The target was the DUF3293 domain-containing protein from Lewinella sp. 4G2.

Target sequence: MAHSGRKGTESQTMHLPGVAPAFHPALHREYCASVYVCHNFRLRSGSPNASFTDWIAARGYSSYAFLTAYNPYSNRQLSRADNLALAQVLRNRIKDLAIDAVPAAAVDVTGTWPEEVGLMLLGVDLGTALQLGREFQQNAILYGKTGNAAAVLWCECRLPSPI

Starting minibinder sequence: MSLYERYRKIKKQYLKVKKSKKSDSKKFEEFETLFKQTQKILDEYKDDIDNPDVLMAIVLLDFLEDEIKKIKNK

Here is the predicted structure of the unmutated complex.
Amino acid sequence: MAHSGRKGTESQTMHLPGVAPAFHPALHREYCASVYVCHNFRLRSGSPNASFTDWIAARGYSSYAFLTAYNPYSNRQLSRADNLALAQVLRNRIKDLAIDAVPAAAVDVTGTWPEEVGLMLLGVDLGTALQLGREFQQNAILYGKTGNAAAVLWCECRLPSPI
Amino acid sequence: MSLYERYRKIKKQYLKVKKSKKSDSKKFEEFETLFKQTQKILDEYKDDIDNPDVLMAIVLLDFLEDEIKKIKNK
Repeated sequence: MAHSGRKGTESQTMHLPGVAPAFHPALHREYCASVYVCHNFRLRSGSPNASFTDWIAARGYSSYAFLTAYNPYSNRQLSRADNLALAQVLRNRIKDLAIDAVPAAAVDVTGTWPEEVGLMLLGVDLGTALQLGREFQQNAILYGKTGNAAAVLWCECRLPSPI
Repeated sequence: MSLYERYRKIKKQYLKVKKSKKSDSKKFEEFETLFKQTQKILDEYKDDIDNPDVLMAIVLLDFLEDEIKKIKNK
């Protein structure tokens, strides 16, 4: 049974390898419509944010990624407590990797998708960000570099950077 | 009521008002009420700005302000 223990003895079970999410145009549009917030910055896919990239450049970084552990593969049946536990696993993983990060969230202004708590990873390369997205069973991440607009990139599709 | 539950309640009302067919005058009043409620949350948590639930409320306040400005600028 693939979904045993929905409530009770385990917080979240990782799915077996080979169950990879396909690109989904409707989900992609929702991810692109979200506001990605960290510190005092509000980022959007497809829009440059010079104040944010200046801020990370002052810290020595030229790239960033939004990553959440919430709702693996869009599983919206998880309780808030389960999602917060996954968020803690993500924070511990990022700390172990010595990746600089700040608390962040993705806010869906349409009301279609629940808000997702996560991290804004600083100075991370695209390959590492996508691998972490796969590790935490995420469909997509937000990724950007100084001078470019941020983009929603799918972890299993290996789509080229929009810039 | 937790910060998250307070935020979710206000966001739910924001979306309902935004999609409603009420007059601009009624929408304006309702958006201002929600703005004040959201600002109260942010005032209570002013020192906890890196709390993700506070980050979400900041975005909601921006959306409410935008809706209020749209009506005032007509």

All structures and binding outcomes described here were predicted computationally, and none was measured.

In the first step, Arg8→Lys/Lys18→Arg/Met56→Phe, the predicted binding outlook was strongly positive. On binder helix 3, Met56 had rested against the target's Glu115, whereas the phenylalanine ring also covered strand residues Ala105, Glu116 and Val117. On helix 1, Arg18 made a new hydrogen bond to the backbone of target Gly111, while position 8 lost its salt bridge to Glu115. The added packing and hydrogen bonding plausibly outweighed that loss, and all three replacements entered the working design.

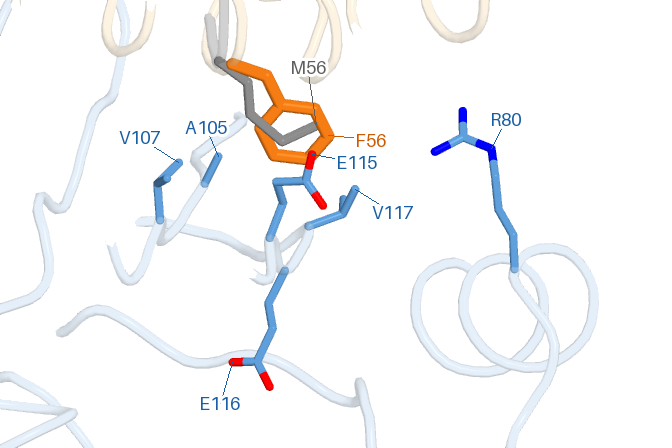
Met56→Phe near target Ala105, Glu115, Glu116 and Val117, with the old side chain in gray, the new one in orange and target residues in blue. The close-ups each come from a single predicted structure, whose polar contacts are dashed; the text counts only contacts that most of the models share.

In essence, Leu55→Met/Phe56→Met/Phe63→Ala pushed predicted binding upward. The flexible Met55 kept leucine's contacts with target Val37, Cys38, Ala104 and Ala105 and extended to Pro103, and the binder's Lys8 formed a salt bridge with Glu115. Against this, position 56 retreated to Glu115 alone, and Ala63 merely grazed Val109 where phenylalanine had lain against Val35, Val109 and Trp113. With so much packing surrendered, the contacts only partly explained the gain. The set was carried forward.

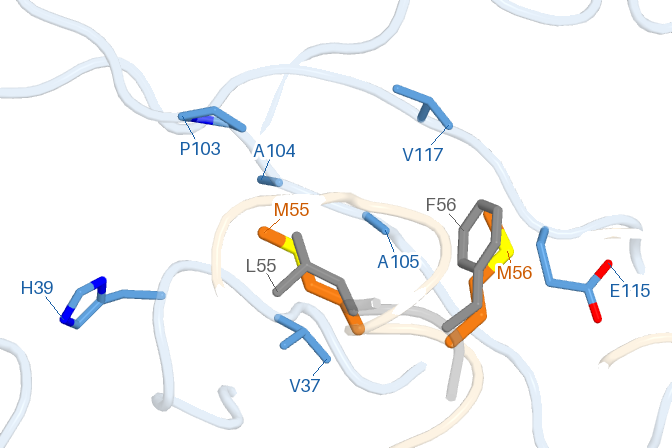
Leu55→Met/Phe56→Met beside target Val37, Pro103, Ala104, Ala105 and Glu115.

With Pro52→Tyr/Ala63→Trp, the design was predicted to be a far poorer binder than the working design, which was retained. Tyr52 added target Pro103, Ala104 and a hydrogen bond to the Gly118 backbone to proline's contact with Val117, and Trp63 spread over Val107, Asp108 and Val109. These gains did not account for the result, although the binder's Met55 lost Ala105, hinting that the bulky rings disturbed the seating of helix 3.

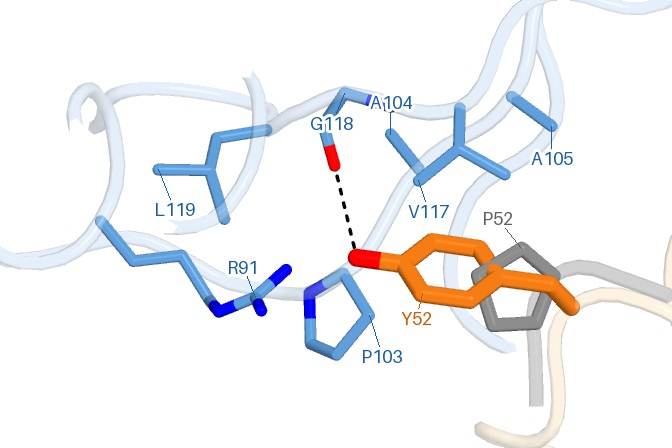
Pro52→Tyr near target Pro103, Ala104, Val117 and Gly118.

For Tyr14→Lys/Met55→Phe/Asp62→Ala, the computed outlook was strongly negative, and no reliable binding arrangement emerged. Tyr14 had only brushed target Val109, but Asp62 had paired with Arg42, which alanine cannot do. A rigid ring also replaced the adaptable Met55 on the target's strands. Either change could have contributed, and none of the three was kept.

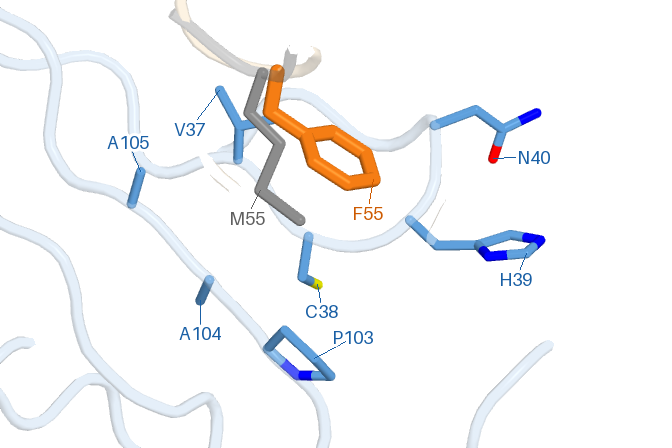
Met55→Phe, laid onto the earlier design's pose, near target Val37, Cys38, Pro103 and Ala105.

Lys8→Tyr/Asp50→Asn/Ile58→Thr drove predicted binding sharply downward and was discarded. Tyr8 gave up the salt bridge to target Glu115. In the binder's loop, Asp50 had hydrogen-bonded to His39, but the neutral asparagine only skimmed it and Pro103. Thr58 hydrogen-bonded to Arg42, which isoleucine had scarcely reached, yet this apparently could not compensate.

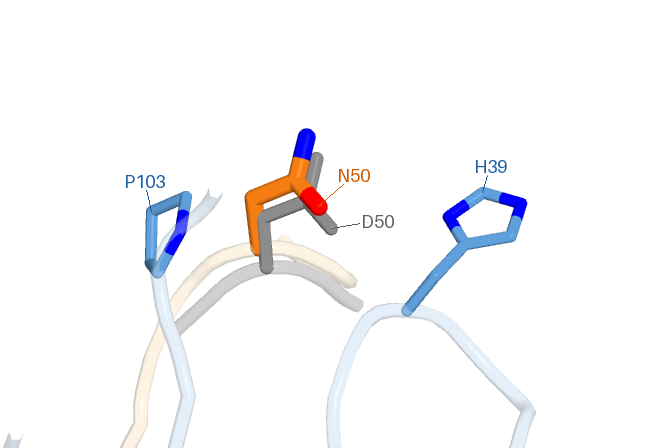
Asp50→Asn beside target His39 and Pro103.

Tyr14→Phe/Met56→Phe gave a likely better binder than the working design, according to the prediction, and both replacements were adopted. Lacking the hydroxyl, Phe14 exchanged a marginal contact with target Val109 for packing against Trp113. The restored Phe56 reached beyond Glu115 to Ala105, Val107, Glu116 and Val117. The binder's Tyr4 and Tyr7 gained hydrogen bonds to Glu115 and Trp113, respectively, although Lys8 lost its salt bridge. This suggested that the earlier removal of Phe56 had succeeded because of the accompanying replacements.

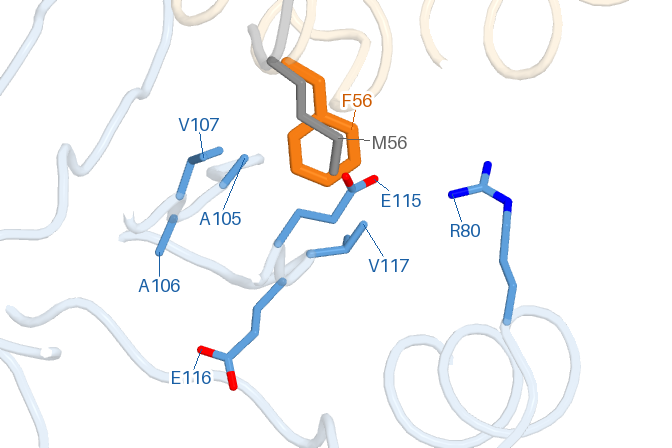
Met56→Phe against target Ala105, Val107, Glu115, Glu116 and Val117.

The predicted outlook for Lys11→Leu/Arg18→Lys/Ile49→Val was very unfavorable, and the variant, which could not be placed with confidence, was dropped. Lys11 had laid its aliphatic stem against target Trp113 and paired its charge with Glu115, and leucine could supply only the packing. Arg18 had hydrogen-bonded to the backbone of Val109 and Gly111, a span less suited to lysine's single amine. Valine also shortened the loop side chain that had touched His39.

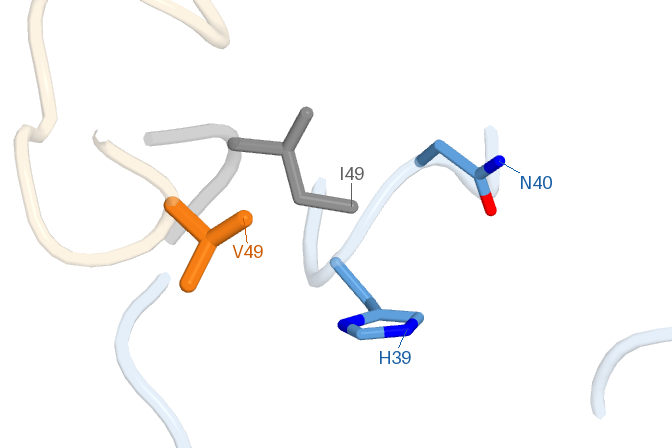
Ile49→Val, laid onto the earlier design's pose, near target His39 and Asn40.

Arg18→Lys/Met55→Leu/Phe56→Lys likewise pushed computed binding far downward, leaving the working design unchanged. Lys18 made no lasting contact with the target loop, so charge alone seemed no substitute for arginine's guanidinium group. Leu55 gained target His39 but lost Pro103 and Ala105. Lys56 kept only Val107 and Glu115, and probably suited this largely nonpolar patch less well than a ring.

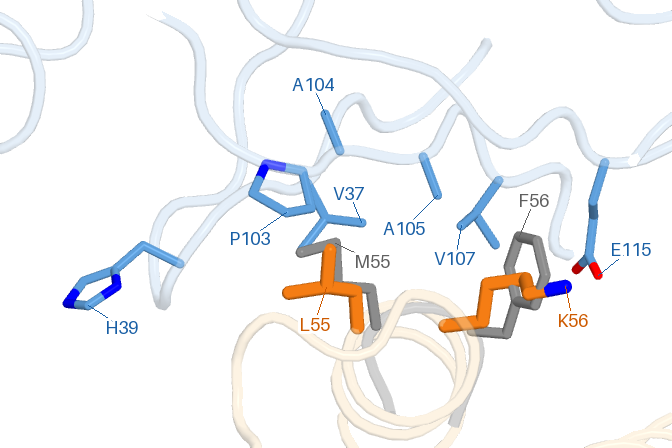
Met55→Leu/Phe56→Lys near target Val37, His39, Ala104, Val107 and Glu115.

Carrying Ile49→Glu/Met55→Phe/Phe56→Lys, the binder was expected to be much poorer than the working design and was set aside. Glu49 abandoned target His39, whereas Phe55 kept methionine's partners and added that histidine, showing that a ring could be accommodated there. Lys56 retained only Glu115 and brought its positive charge close to the target's Arg80, a likely source of repulsion.

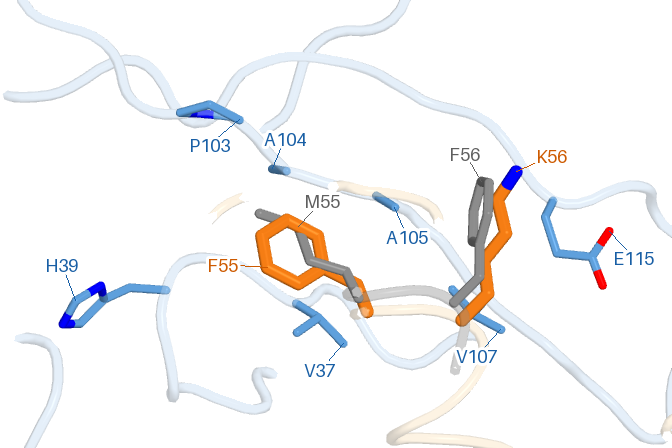
Met55→Phe/Phe56→Lys near target Val37, His39, Pro103, Ala105 and Glu115.

For Tyr4→Glu/Leu15→Met/Phe56→Ile, the modelled outlook was strongly negative, and the set was rejected. Glu4 formed a salt bridge with target Arg80 but forfeited tyrosine's packing and hydrogen bond with Glu115. Met15 moved from Trp113 to Thr112, and the shorter Ile56 missed Glu116 and Val117. The binder's Tyr7 also lost its hydrogen bonds, so the new ion pair seemed to come at the cost of the network around Trp113 and Glu115.

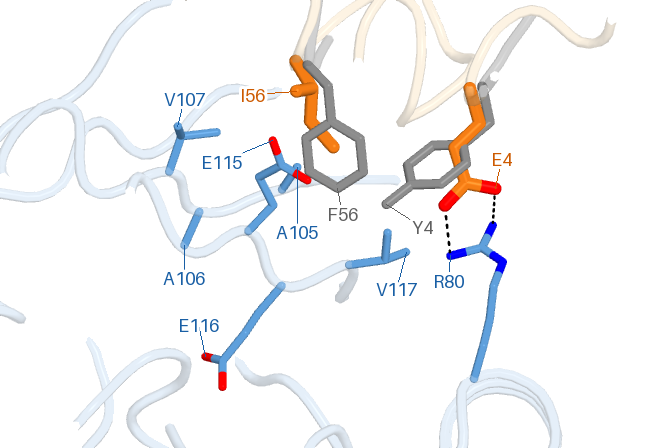
Phe56→Ile/Tyr4→Glu near target Arg80, Ala105, Val107 and Glu115.

Arg18→Val/Ile49→His/Met55→Val sent predicted binding steeply downward, yielded no dependable complex and was not retained. Val18 could not reproduce arginine's hydrogen bonds to the target backbone, and His49 put a polar ring where isoleucine had met target His39. The short, branched Val55, a weak helix former, probably lacked methionine's reach across the strands.

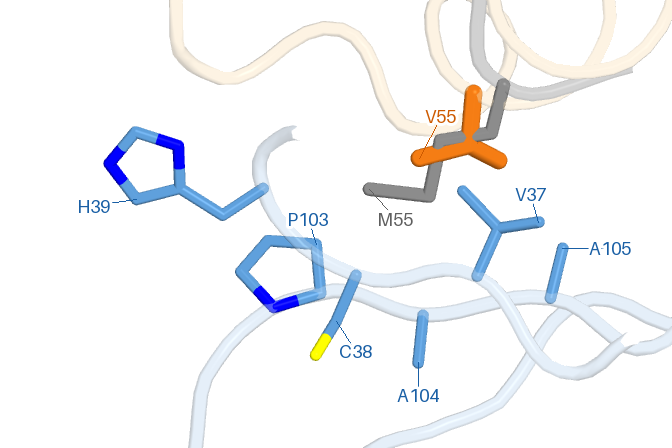
Met55→Val near target Val37, Cys38, Pro103 and Ala105.

Tyr7→Leu/Ala63→Tyr produced a far poorer predicted binder than the working design and was discarded. Tyr7 had hydrogen-bonded to target Trp113 and Glu115, whereas leucine held no stable contact. Ala63 had sat against Trp113, but Tyr63 lay on Val109. The binder shifted, and its Tyr4 and Lys11 lost their polar links to Glu115. Either the missing hydroxyl at position 7 or the added bulk at 63 might have displaced it.

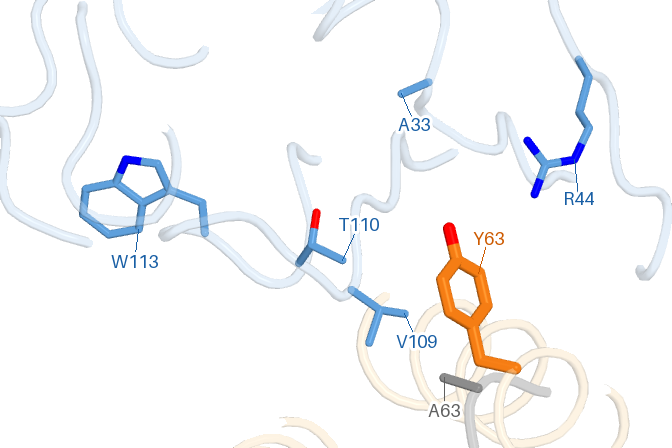
Ala63→Tyr near target Val109, Thr110 and Trp113.

The computed outlook for Ile49→Met/Met55→Arg/Phe56→Tyr was also very poor, with no credible placement, and the working design stood. Arg55 introduced a charge where methionine had lain on target Val37, Cys38 and Ala105, perhaps the costliest change. However, Tyr56 also added a hydroxyl to a well-packed ring and Met49 altered the side chain facing His39, so the cause remained unresolved.

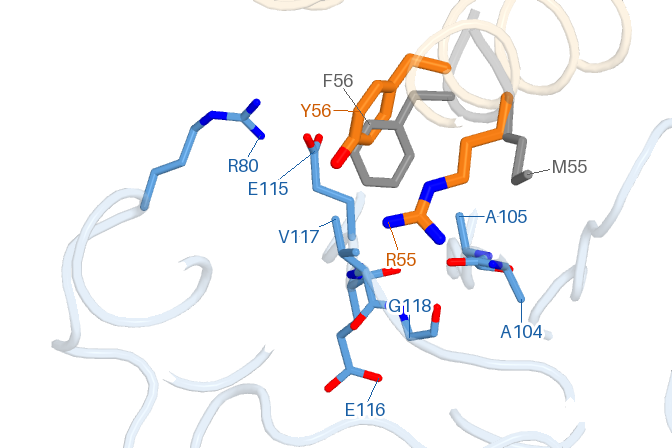
Met55→Arg/Phe56→Tyr, laid onto the earlier design's pose, near target Arg80, Ala104, Ala105 and Glu115.

Lys11→Glu/Asp50→Glu/Phe56→Leu lowered predicted binding greatly, left the binder's position uncertain and was not adopted. Glu11 reversed the charge that had paired with target Glu115, presumably turning attraction into repulsion. Glu50 lengthened a side chain already fitted to His39 and Pro103, and Leu56 offered the strands less surface than phenylalanine.

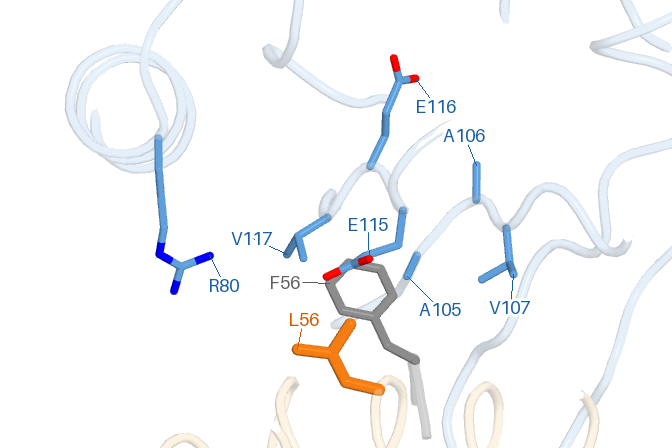
Phe56→Leu near target Ala105, Val107, Glu115 and Val117.

With Met55→Ser/Phe56→Ala/Val59→Ile, the design was again expected to bind far less well than the working design. It had no well-defined pose and was dropped. Serine and alanine removed most of the hydrophobic surface that positions 55 and 56 had presented to the target's strands. An extra carbon at 59, where valine had met target Val35, Val107 and Trp113, was unlikely to replace it.

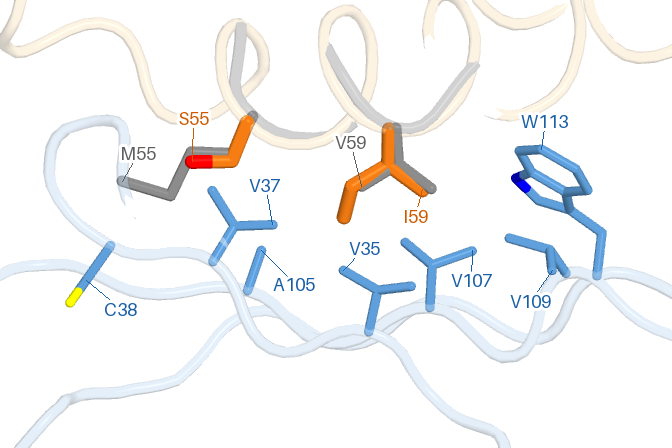
Met55→Ser/Val59→Ile, laid onto the earlier design's pose, near target Val35, Val37, Ala105, Val107 and Trp113.

For Arg18→Tyr/Met55→Asn, the predicted outlook was strongly negative, no convincing complex formed, and neither replacement was kept. Tyrosine was ill-equipped to bridge the backbone of target Val109 and Gly111 as arginine had, and Asn55 put a short polar amide in place of methionine's nonpolar packing.

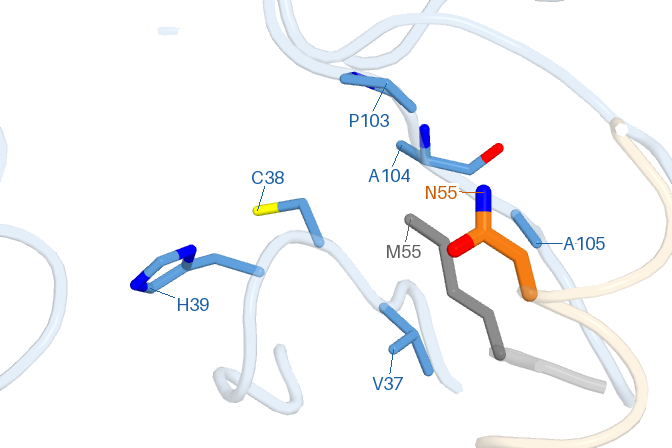
Met55→Asn near target Val37, Cys38, Pro103 and Ala105.

The best design overall was therefore that of the sixth step, which differed from the start by Arg8→Lys/Tyr14→Phe/Lys18→Arg/Leu55→Met/Met56→Phe/Phe63→Ala. It had a confidently modelled interface and was predicted to bind far better than the starting design.

Final sequence: MSLYERYKKIKKQFLKVRKSKKSDSKKFEEFETLFKQTQKILDEYKDDIDNPDVMFAIVLLDALEDEIKKIKNK

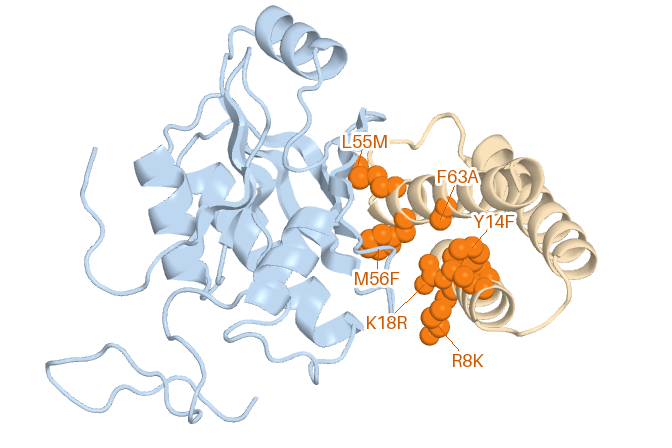
The whole final complex, with the target in pale blue, the binder in pale orange and side chains differing from the start as orange spheres.

Because replacements were always made in groups, individual preferences remained inferences. The predictions favored a hydrophobic face on binder helix 3 against the target's strands: a long, flexible Met55 over Val37, Cys38 and Pro103 to Ala105, an aromatic Phe56 over Ala105, Val107 and Glu115 to Val117, and a compact Val59. Target Trp113 was best surrounded by the binder's nonpolar Phe14, Leu15 and Leu60, with a small Ala63 alongside.

Around this core, the predictions favored the binder's Tyr4, Tyr7 and Lys11 as polar partners for target Glu115, and Arg18 as a hydrogen-bond donor to the backbone of Val109 and Gly111. Binder Asp53 and Asp62 complemented target Arg80 and Arg42, Ile49 and Asp50 engaged His39, and Pro52 rested on Val117. The features to avoid, judging from the variants predicted to bind worse, were short, polar or charged side chains at binder positions 55 and 56, large rings at 52 and 63, and the loss of Tyr7, Lys11 or Arg18.